User: The target is the transcription antitermination protein NusB from Chromobacterium violaceum, and the binder is an antibody Fv with heavy chain HC and light chain LC, each numbered sequentially from its own first residue.
Target sequence: MKTARRRAREFAVQGIYEWELNPDRPASLIEKHLRENEYFAKADEALFRSILYGVLKDVELLSAQVGRYYERAEDEVSPVERAVLLMAALELTQSPETPYPVIINEAIEITKTFGGTDGHKFVNGVLDKLAAEVRGDEVLAQKQRRKQD
Starting antibody, HC and LC: VH: EVQLQESGPSLVKPSQTLSLTCSVTGDSVTSRSWSWIRKFPGNKLEYMGYISYGGSTYYHPSLKSRISITRDTSKNQYYLQLNSVTTEDTATYYCASLKLGVWGAGTTVTVSS VL: DIVLTQSPATLSVTPGDSVSLSCRASQSVLMDLHWYQQKSHESPRLLIKYAVFRMSGIPSRFSGSGSGTDFTLSINSVETEDFGMYFCQQGDEDPVTFGGGTKLEIK

Here is the predicted structure of the unmutated complex.
Amino acid sequence: MKTARRRAREFAVQGIYEWELNPDRPASLIEKHLRENEYFAKADEALFRSILYGVLKDVELLSAQVGRYYERAEDEVSPVERAVLLMAALELTQSPETPYPVIINEAIEITKTFGGTDGHKFVNGVLDKLAAEVRGDEVLAQKQRRKQD
Amino acid sequence: EVQLQESGPSLVKPSQTLSLTCSVTGDSVTSRSWSWIRKFPGNKLEYMGYISYGGSTYYHPSLKSRISITRDTSKNQYYLQLNSVTTEDTATYYCASLKLGVWGAGTTVTVSS
Amino acid sequence: DIVLTQSPATLSVTPGDSVSLSCRASQSVLMDLHWYQQKSHESPRLLIKYAVFRMSGIPSRFSGSGSGTDFTLSINSVETEDFGMYFCQQGDEDPVTFGGGTKLEIK
């Protein structure tokens, strides 16, 4: 059974994807469309709004942050992969209360749900590098804990 | 960083056409939607319309019969044309990107004989 | 057209006071409500986007709240540079509309 937070992230990714296809569309109209889905009421609404509107406010900044770590040409990054990367970049930079392994795992699983066969490997590679940049202390602490185990 | 600057006449006679230019720097005029907004005496703001990244336009219904918004990609500019002006068109005119929240400095246009 | 009603029309305060400015929409705009500051002889400055998201470079004494039809801009400990006009703007549907403004002035 999907959690309310997983559903929120899935709907947020769908919303970012819709924005990618039509950047002039009002963000509120995107939310209204997603609310037509019968399962939207089971999603964490606050998390959904935080991700969707937070990404759309800062899409250029977030795109630059993830783009530093693309090992593909930009035209080879699918809209689904880009939407997931933007969501994860937002959470990594603005949600310190959420551990970075959780953020990356959510991104990978959502990519498997909506994306193609190998998209999650690309997403994982980008986010590992971004997490090392913006969550450096947490990444080092996690490495030290693994060595002790 | 994106910067916008309006240019054009400060005085226009009634029944004439008001023509304004917005010069865009730091971004391409084809990369996003660009708007015209005016502020009347008394601080009322009115959204006039936009030209989209693809070149489609939207015009406020009250202005639709006399407004035109166009662009020139080689000059990185977009334009406002407002026909048949009256003294009620006296305002400060702004070019803007509402998505970015970036506005030009504004240009005050007086319509008077 | 979506009507945005701002209140109060004028707010007279002493520097250091904390204030709240109201914007009410005639129908729900969800989170698609934005706040601007405009000082004399300046262009509008975007303070808050999507009801609650403070723009980069805006002091932390500014905050936004609300969704749907009722929105608030709060200023904790007003400073002398904060005096001027404040507008809300909805982007939910065309035509884009603005509120009538609140003038924040020194008492």
The structures and binding effects discussed here are computed, not measured, and may be mistaken. The first round is a single swap in CDR-L1, LC D32→E. How does it fare?

Model: It outperforms the starting design in silico, so E32 is carried forward in the parent sequence. D32 hydrogen-bonds to the target's S28, through both side chain and backbone, and packs against it. E32 keeps those contacts and adds packing on the target's P26 and a hydrogen bond to the backbone of A27. The likely benefit is reach: glutamate has the same charge as aspartate on a longer side chain. HC K99 also gains packing on the target's D24.

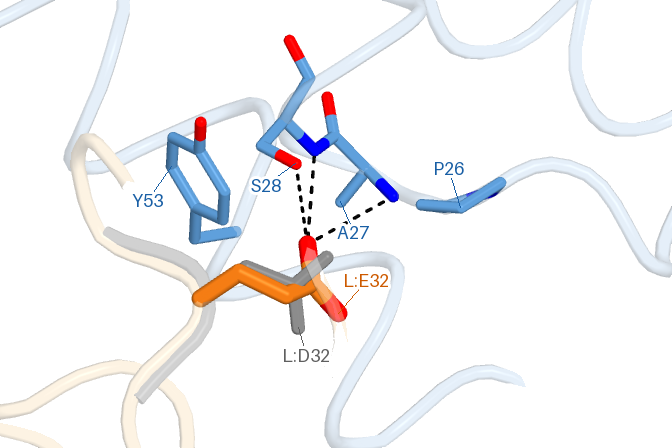
LC D32→E, with the old side chain in gray, the new one in orange and the target's P26, A27, S28 and Y53 in blue. Only one of the repeated predictions is pictured each time, with dashes for its possible hydrogen bonds; some don't hold up in repeat predictions, and the text doesn't count them.

User: The next round pairs HC S52→N in CDR-H2 with LC M55→D in CDR-L2. What happens?

Model: The pair is predicted to destabilize the complex severely, and the parent sequence stays as it was. Before the change, S52 makes only marginal contact with the target's D24, while M55 packs on K57. With both swaps in place, the model gives no dependable placement of the antibody, so no new contacts can be read. The old contacts don't explain the size of the loss, since an aspartate near a lysine could even have been attractive. Nor can the two swaps be told apart here.

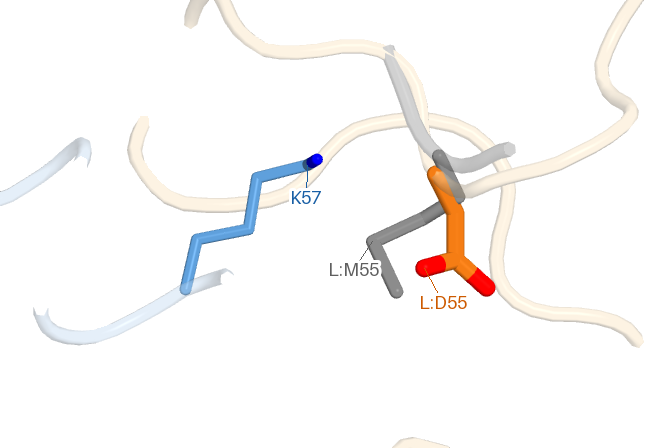
LC M55→D laid onto the earlier design's pose, near the target's K57.

User: What about LC L30→A in CDR-L1, on its own?

Model: Predicted affinity is far lower, and L30 stays. This leucine packs on the target's S28, E31 and K32, covering the carbon-rich parts of a polar patch. Alanine keeps the nonpolar character but loses most of the bulk, which probably leaves that patch poorly covered. The predicted complex no longer holds a reliable arrangement.

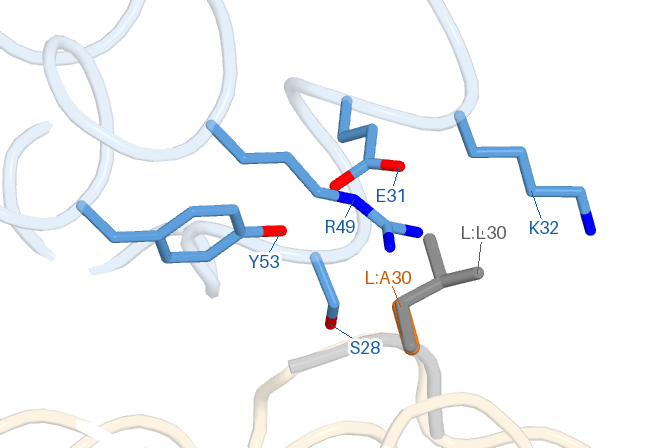
LC L30→A, with the target's S28, E31, K32, R49 and Y53.

User: Suppose the same position becomes glutamine, LC L30→Q, together with HC S52→H. Does that do any better?

Model: No, the double swap comes out far behind in the prediction, and neither change is kept. L30 again gives up its packing on the target's S28, E31 and K32, this time for a polar side chain of similar length. HC S52 had little to lose, with only a slight touch on D24. The result fits a need for nonpolar bulk at LC 30, but the histidine came along too, so the glutamine can't take all the blame.

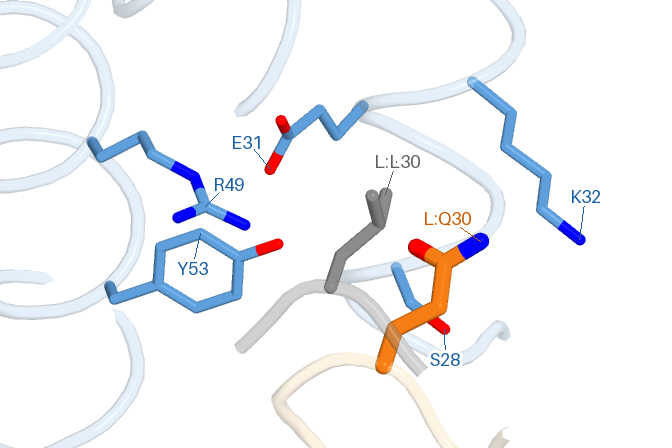
LC L30→Q, with the target's S28, E31, K32, R49 and Y53.

User: Now two heavy-chain swaps: HC Y53→K in CDR-H2 and HC L100→P in CDR-H3. How do they rank?

Model: The calculation sees essentially no difference, so the parent sequence is unchanged. Y53 packs on the target's P23 and D24; K53 only grazes D24. L100 had a faint contact with E60, and P100 has no lasting one. HC K99 also loses its packing on D24. These contacts look expendable in the model, although opposing effects from the two swaps could be canceling out.

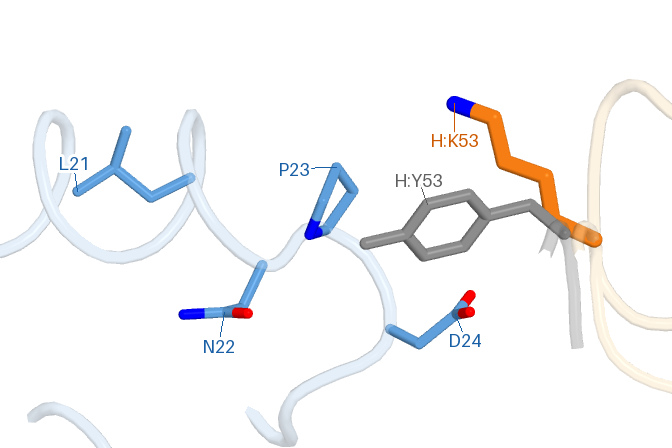
HC Y53→K, with the target's L21, N22, P23 and D24.

User: What if that tyrosine becomes arginine instead, HC Y53→R, alongside HC G54→S?

Model: This pair is favored by the calculation, and both R53 and S54 join the parent sequence. R53 still packs on the target's P23 and now forms a salt bridge with D24, where Y53 had packing alone. Gaining a charge pair with an acidic residue is a plausible reason for the improvement. Position 54 has no lasting target contact before or after, but without a separate test its share remains unknown.

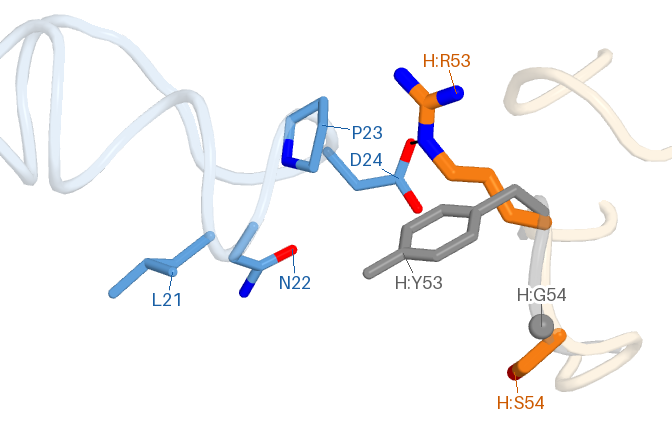
HC Y53→R/G54→S, with the target's L21, N22, P23 and D24.

User: Next is HC K99→Q in CDR-H3. Where does it land?

Model: Level with the parent sequence, so K99 is retained. The lysine packs on the target's D24 and hydrogen-bonds to the backbone of R25. Glutamine gives up both and makes only light contact with W19 and V59. Since losing the lysine's contacts costs nothing overall, they probably contribute little in the model.

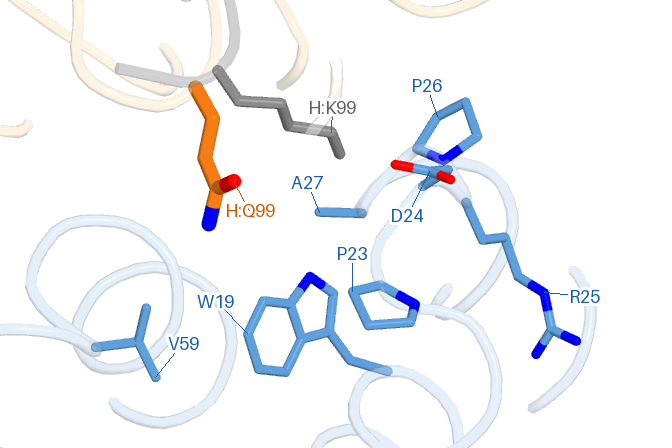
HC K99→Q, with the target's W19, P23, D24, R25, P26, A27 and V59.

User: Turning to CDR-L2, how does LC F53→K do?

Model: It is strongly disfavored by the calculation, and F53 remains. The phenylalanine packs on the target's S50, Y53, G54 and K57. Lysine takes away that broad aromatic surface, the likeliest cause of the loss, and the model no longer finds a trustworthy way to dock the antibody.

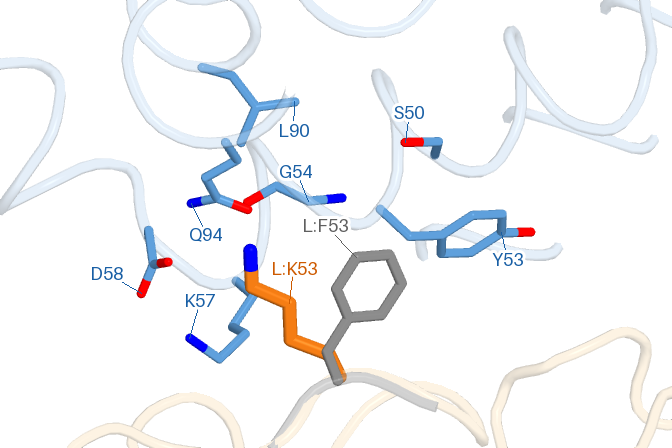
LC F53→K laid onto the earlier design's pose, with the target's S50, Y53, G54 and K57 among the residues shown.

User: And a pair across the two chains, HC S33→A with LC Y50→I?

Model: Together they underperform badly in silico, and the parent sequence keeps S33 and Y50. S33 hydrogen-bonds to the target's D24, which alanine's side chain cannot do. Y50 packs on A27, Y53, L56 and K57, and isoleucine is nonpolar but lacks the aromatic ring. Either loss could matter, and this round doesn't separate them.

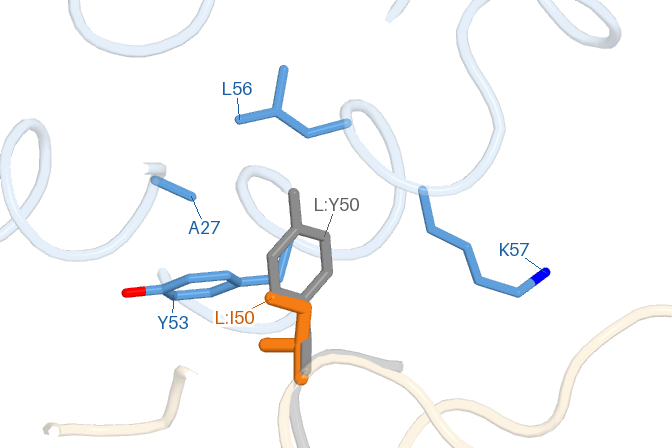
LC Y50→I laid onto the earlier design's pose, with the target's A27, Y53, L56 and K57.

User: Back at LC 30, what does a charged residue do, as in L30→E?

Model: The swap is predicted to destabilize the complex by a wide margin, so leucine stays. Its packing on the target's S28, E31 and K32 is replaced by a negative charge close to both an acid and a base. Any attraction to K32 evidently doesn't compensate in the model. Loss of nonpolar bulk is the explanation that also fits alanine and glutamine here.

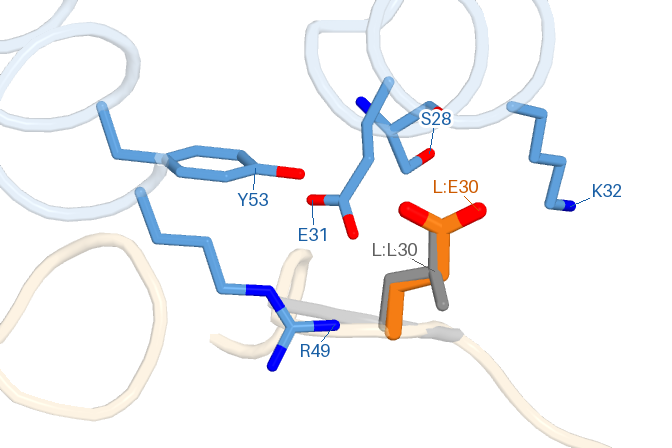
LC L30→E laid onto the earlier design's pose, with the target's S28, E31, K32, R49 and Y53.

User: LC E32, introduced earlier, is now swapped for a nonpolar residue: E32→L. What is the verdict?

Model: Predicted affinity drops steeply, and E32 is kept. The glutamate packs on the target's P26 and S28 and hydrogen-bonds to S28 and to the backbones of A27 and S28. Leucine is bulky enough to pack, but its side chain cannot form hydrogen bonds, which probably accounts for the failure.

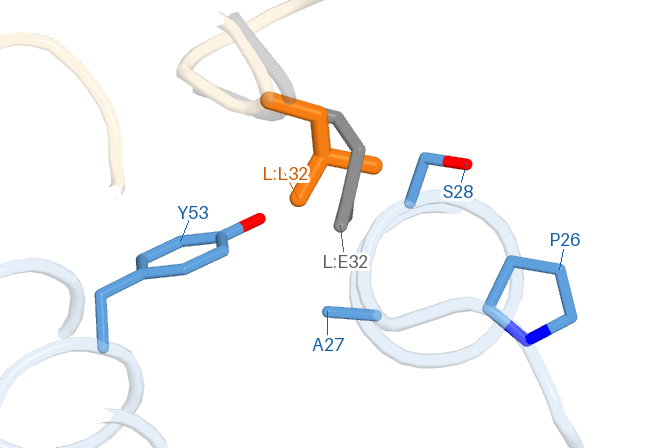
LC E32→L, with the target's P26, A27, S28 and Y53.

User: LC F53 comes up again, this time as F53→E. Does a negative charge suit the spot?

Model: Not according to the prediction, where it falls far behind the parent sequence; F53 stays. Glutamate might have paired with the target's K57, yet the complex loses its credible pose, just as it did with lysine. With both charges failing, the shared loss of aromatic packing on S50, Y53, G54 and K57 is the simpler inference.

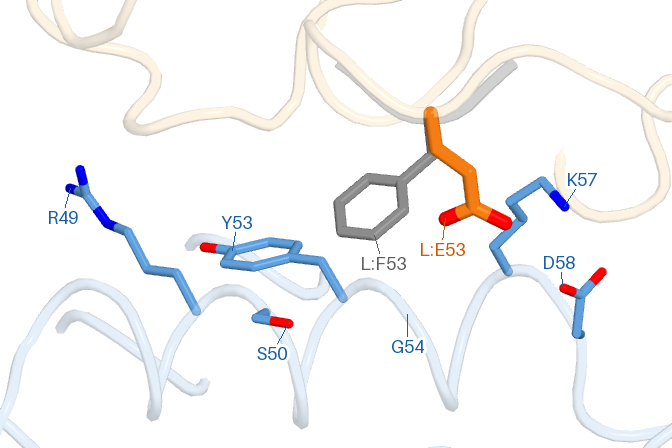
LC F53→E laid onto the earlier design's pose, with the target's R49, S50, Y53, G54, K57 and D58.

User: How about HC S33→H, tested alone in CDR-H1?

Model: It is predicted to be roughly neutral, and S33 is retained. Histidine preserves the hydrogen bond to the target's D24 and adds some packing on the same residue. That extra contact brings no clear gain, perhaps because the polar interaction was already in place.

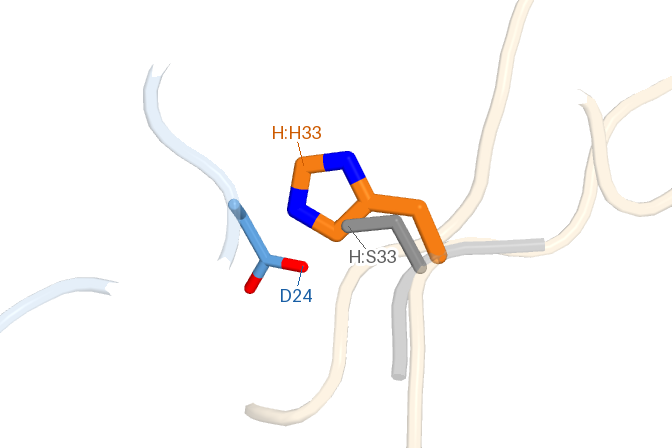
HC S33→H, with the target's D24.

User: Then LC S28→Y, in CDR-L1. What does the larger side chain do?

Model: It comes out far behind in the prediction, so the binder's own S28 is left alone. That serine has only a glancing contact with the target's K32, too little to explain such a large loss. Tyrosine's much greater size may disturb the loop, but the contacts don't show this.

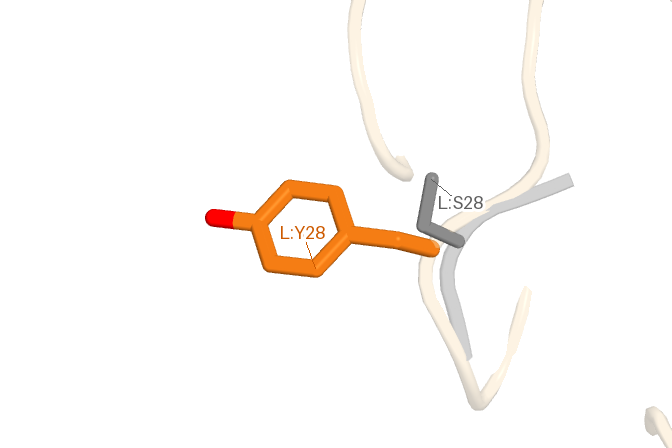
LC S28→Y laid onto the earlier design's pose, with no target residue close enough to be drawn.

User: The following round combines LC E32→Q with LC G91→Q in CDR-L3. Is the charge at 32 dispensable?

Model: The pair is heavily disfavored by the calculation and is not adopted, but it can't settle that question. Glutamine remains polar while losing glutamate's negative charge, which may weaken the hydrogen bonds to the target's A27 and S28. G91, which only brushes P26, gains a much larger side chain at the same time. Either change could be responsible.

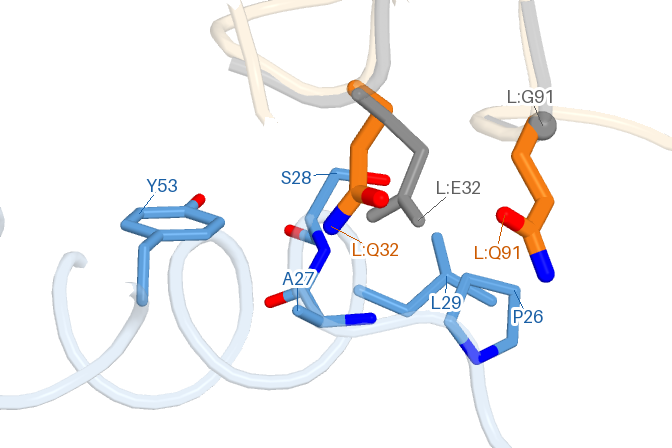
LC E32→Q/G91→Q laid onto the earlier design's pose, with the target's P26, A27, S28, L29 and Y53.

User: HC K99 is revisited with an aromatic residue, K99→Y. What does the model say?

Model: The swap is predicted to stabilize the complex, and Y99 enters the parent sequence. It gives up the lysine's packing on the target's D24 and its hydrogen bond to the R25 backbone. In exchange, it packs on W19 and hydrogen-bonds to the backbone of L56. Aromatic packing against W19 is a likely source of the gain, as glutamine touched that residue only lightly and brought no benefit.

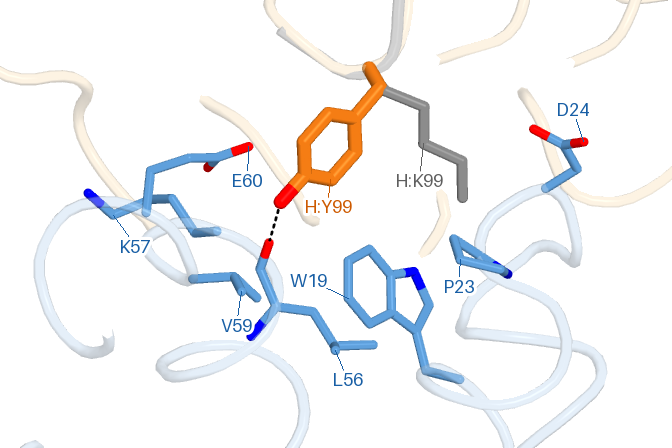
HC K99→Y, with the target's W19, P23, D24, L56, K57, V59 and E60.

User: Which sequence is the overall best, and how does it compare with the start?

Model: It is the parent sequence after that last swap, carrying LC D32→E and HC Y53→R/G54→S/K99→Y. Its predicted affinity is far higher than the starting design's, and its modelled interface is confident.
Final antibody, HC and LC: VH: EVQLQESGPSLVKPSQTLSLTCSVTGDSVTSRSWSWIRKFPGNKLEYMGYISRSGSTYYHPSLKSRISITRDTSKNQYYLQLNSVTTEDTATYYCASLYLGVWGAGTTVTVSS VL: DIVLTQSPATLSVTPGDSVSLSCRASQSVLMELHWYQQKSHESPRLLIKYAVFRMSGIPSRFSGSGSGTDFTLSINSVETEDFGMYFCQQGDEDPVTFGGGTKLEIK

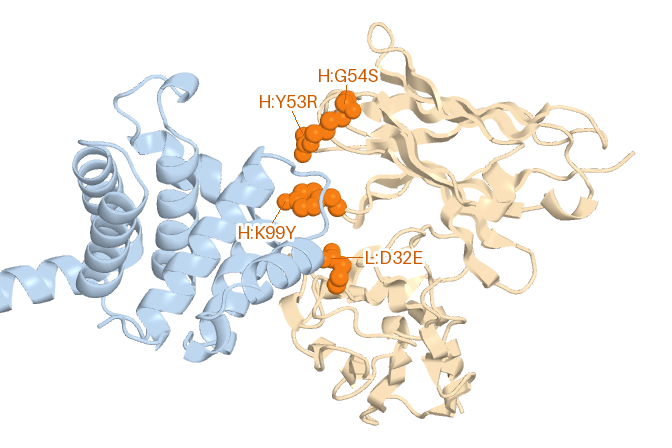
The whole final complex, with the target in pale blue, the binder in pale orange and the side chains that differ from the start as orange spheres.

User: So what does this target want from a binder?

Model: The predictions favor a light chain that supplies a nonpolar and aromatic core with a precise polar contact beside it. LC 30 wants leucine's nonpolar bulk: alanine and glutamate each fail alone, and glutamine fails in a pair. LC 53 wants an aromatic side chain over the target's Y53, G54 and K57, not a charge of either sign. LC 32 wants an acid, with glutamate better than aspartate, to hydrogen-bond around A27 and S28; leucine fails, while glutamine was tried only alongside G91→Q. LC Y50 and M55 are best left alone, though each was changed only in a losing pair. A tyrosine at LC 28 is one to avoid.

The heavy chain tolerates more change. At HC 53, arginine suits the acidic D24, with the caveat that G54→S came with it. At HC 99, tyrosine suits W19, while lysine and glutamine rank about equally. HC 33 accepts serine or histidine, both of which hydrogen-bond to D24; alanine remains unresolved because it was paired with Y50→I. HC R32 and LC D92 form salt bridges with E60 and K32 in the final model, but neither was tested, so keeping them is a cautious choice, not a demonstrated need.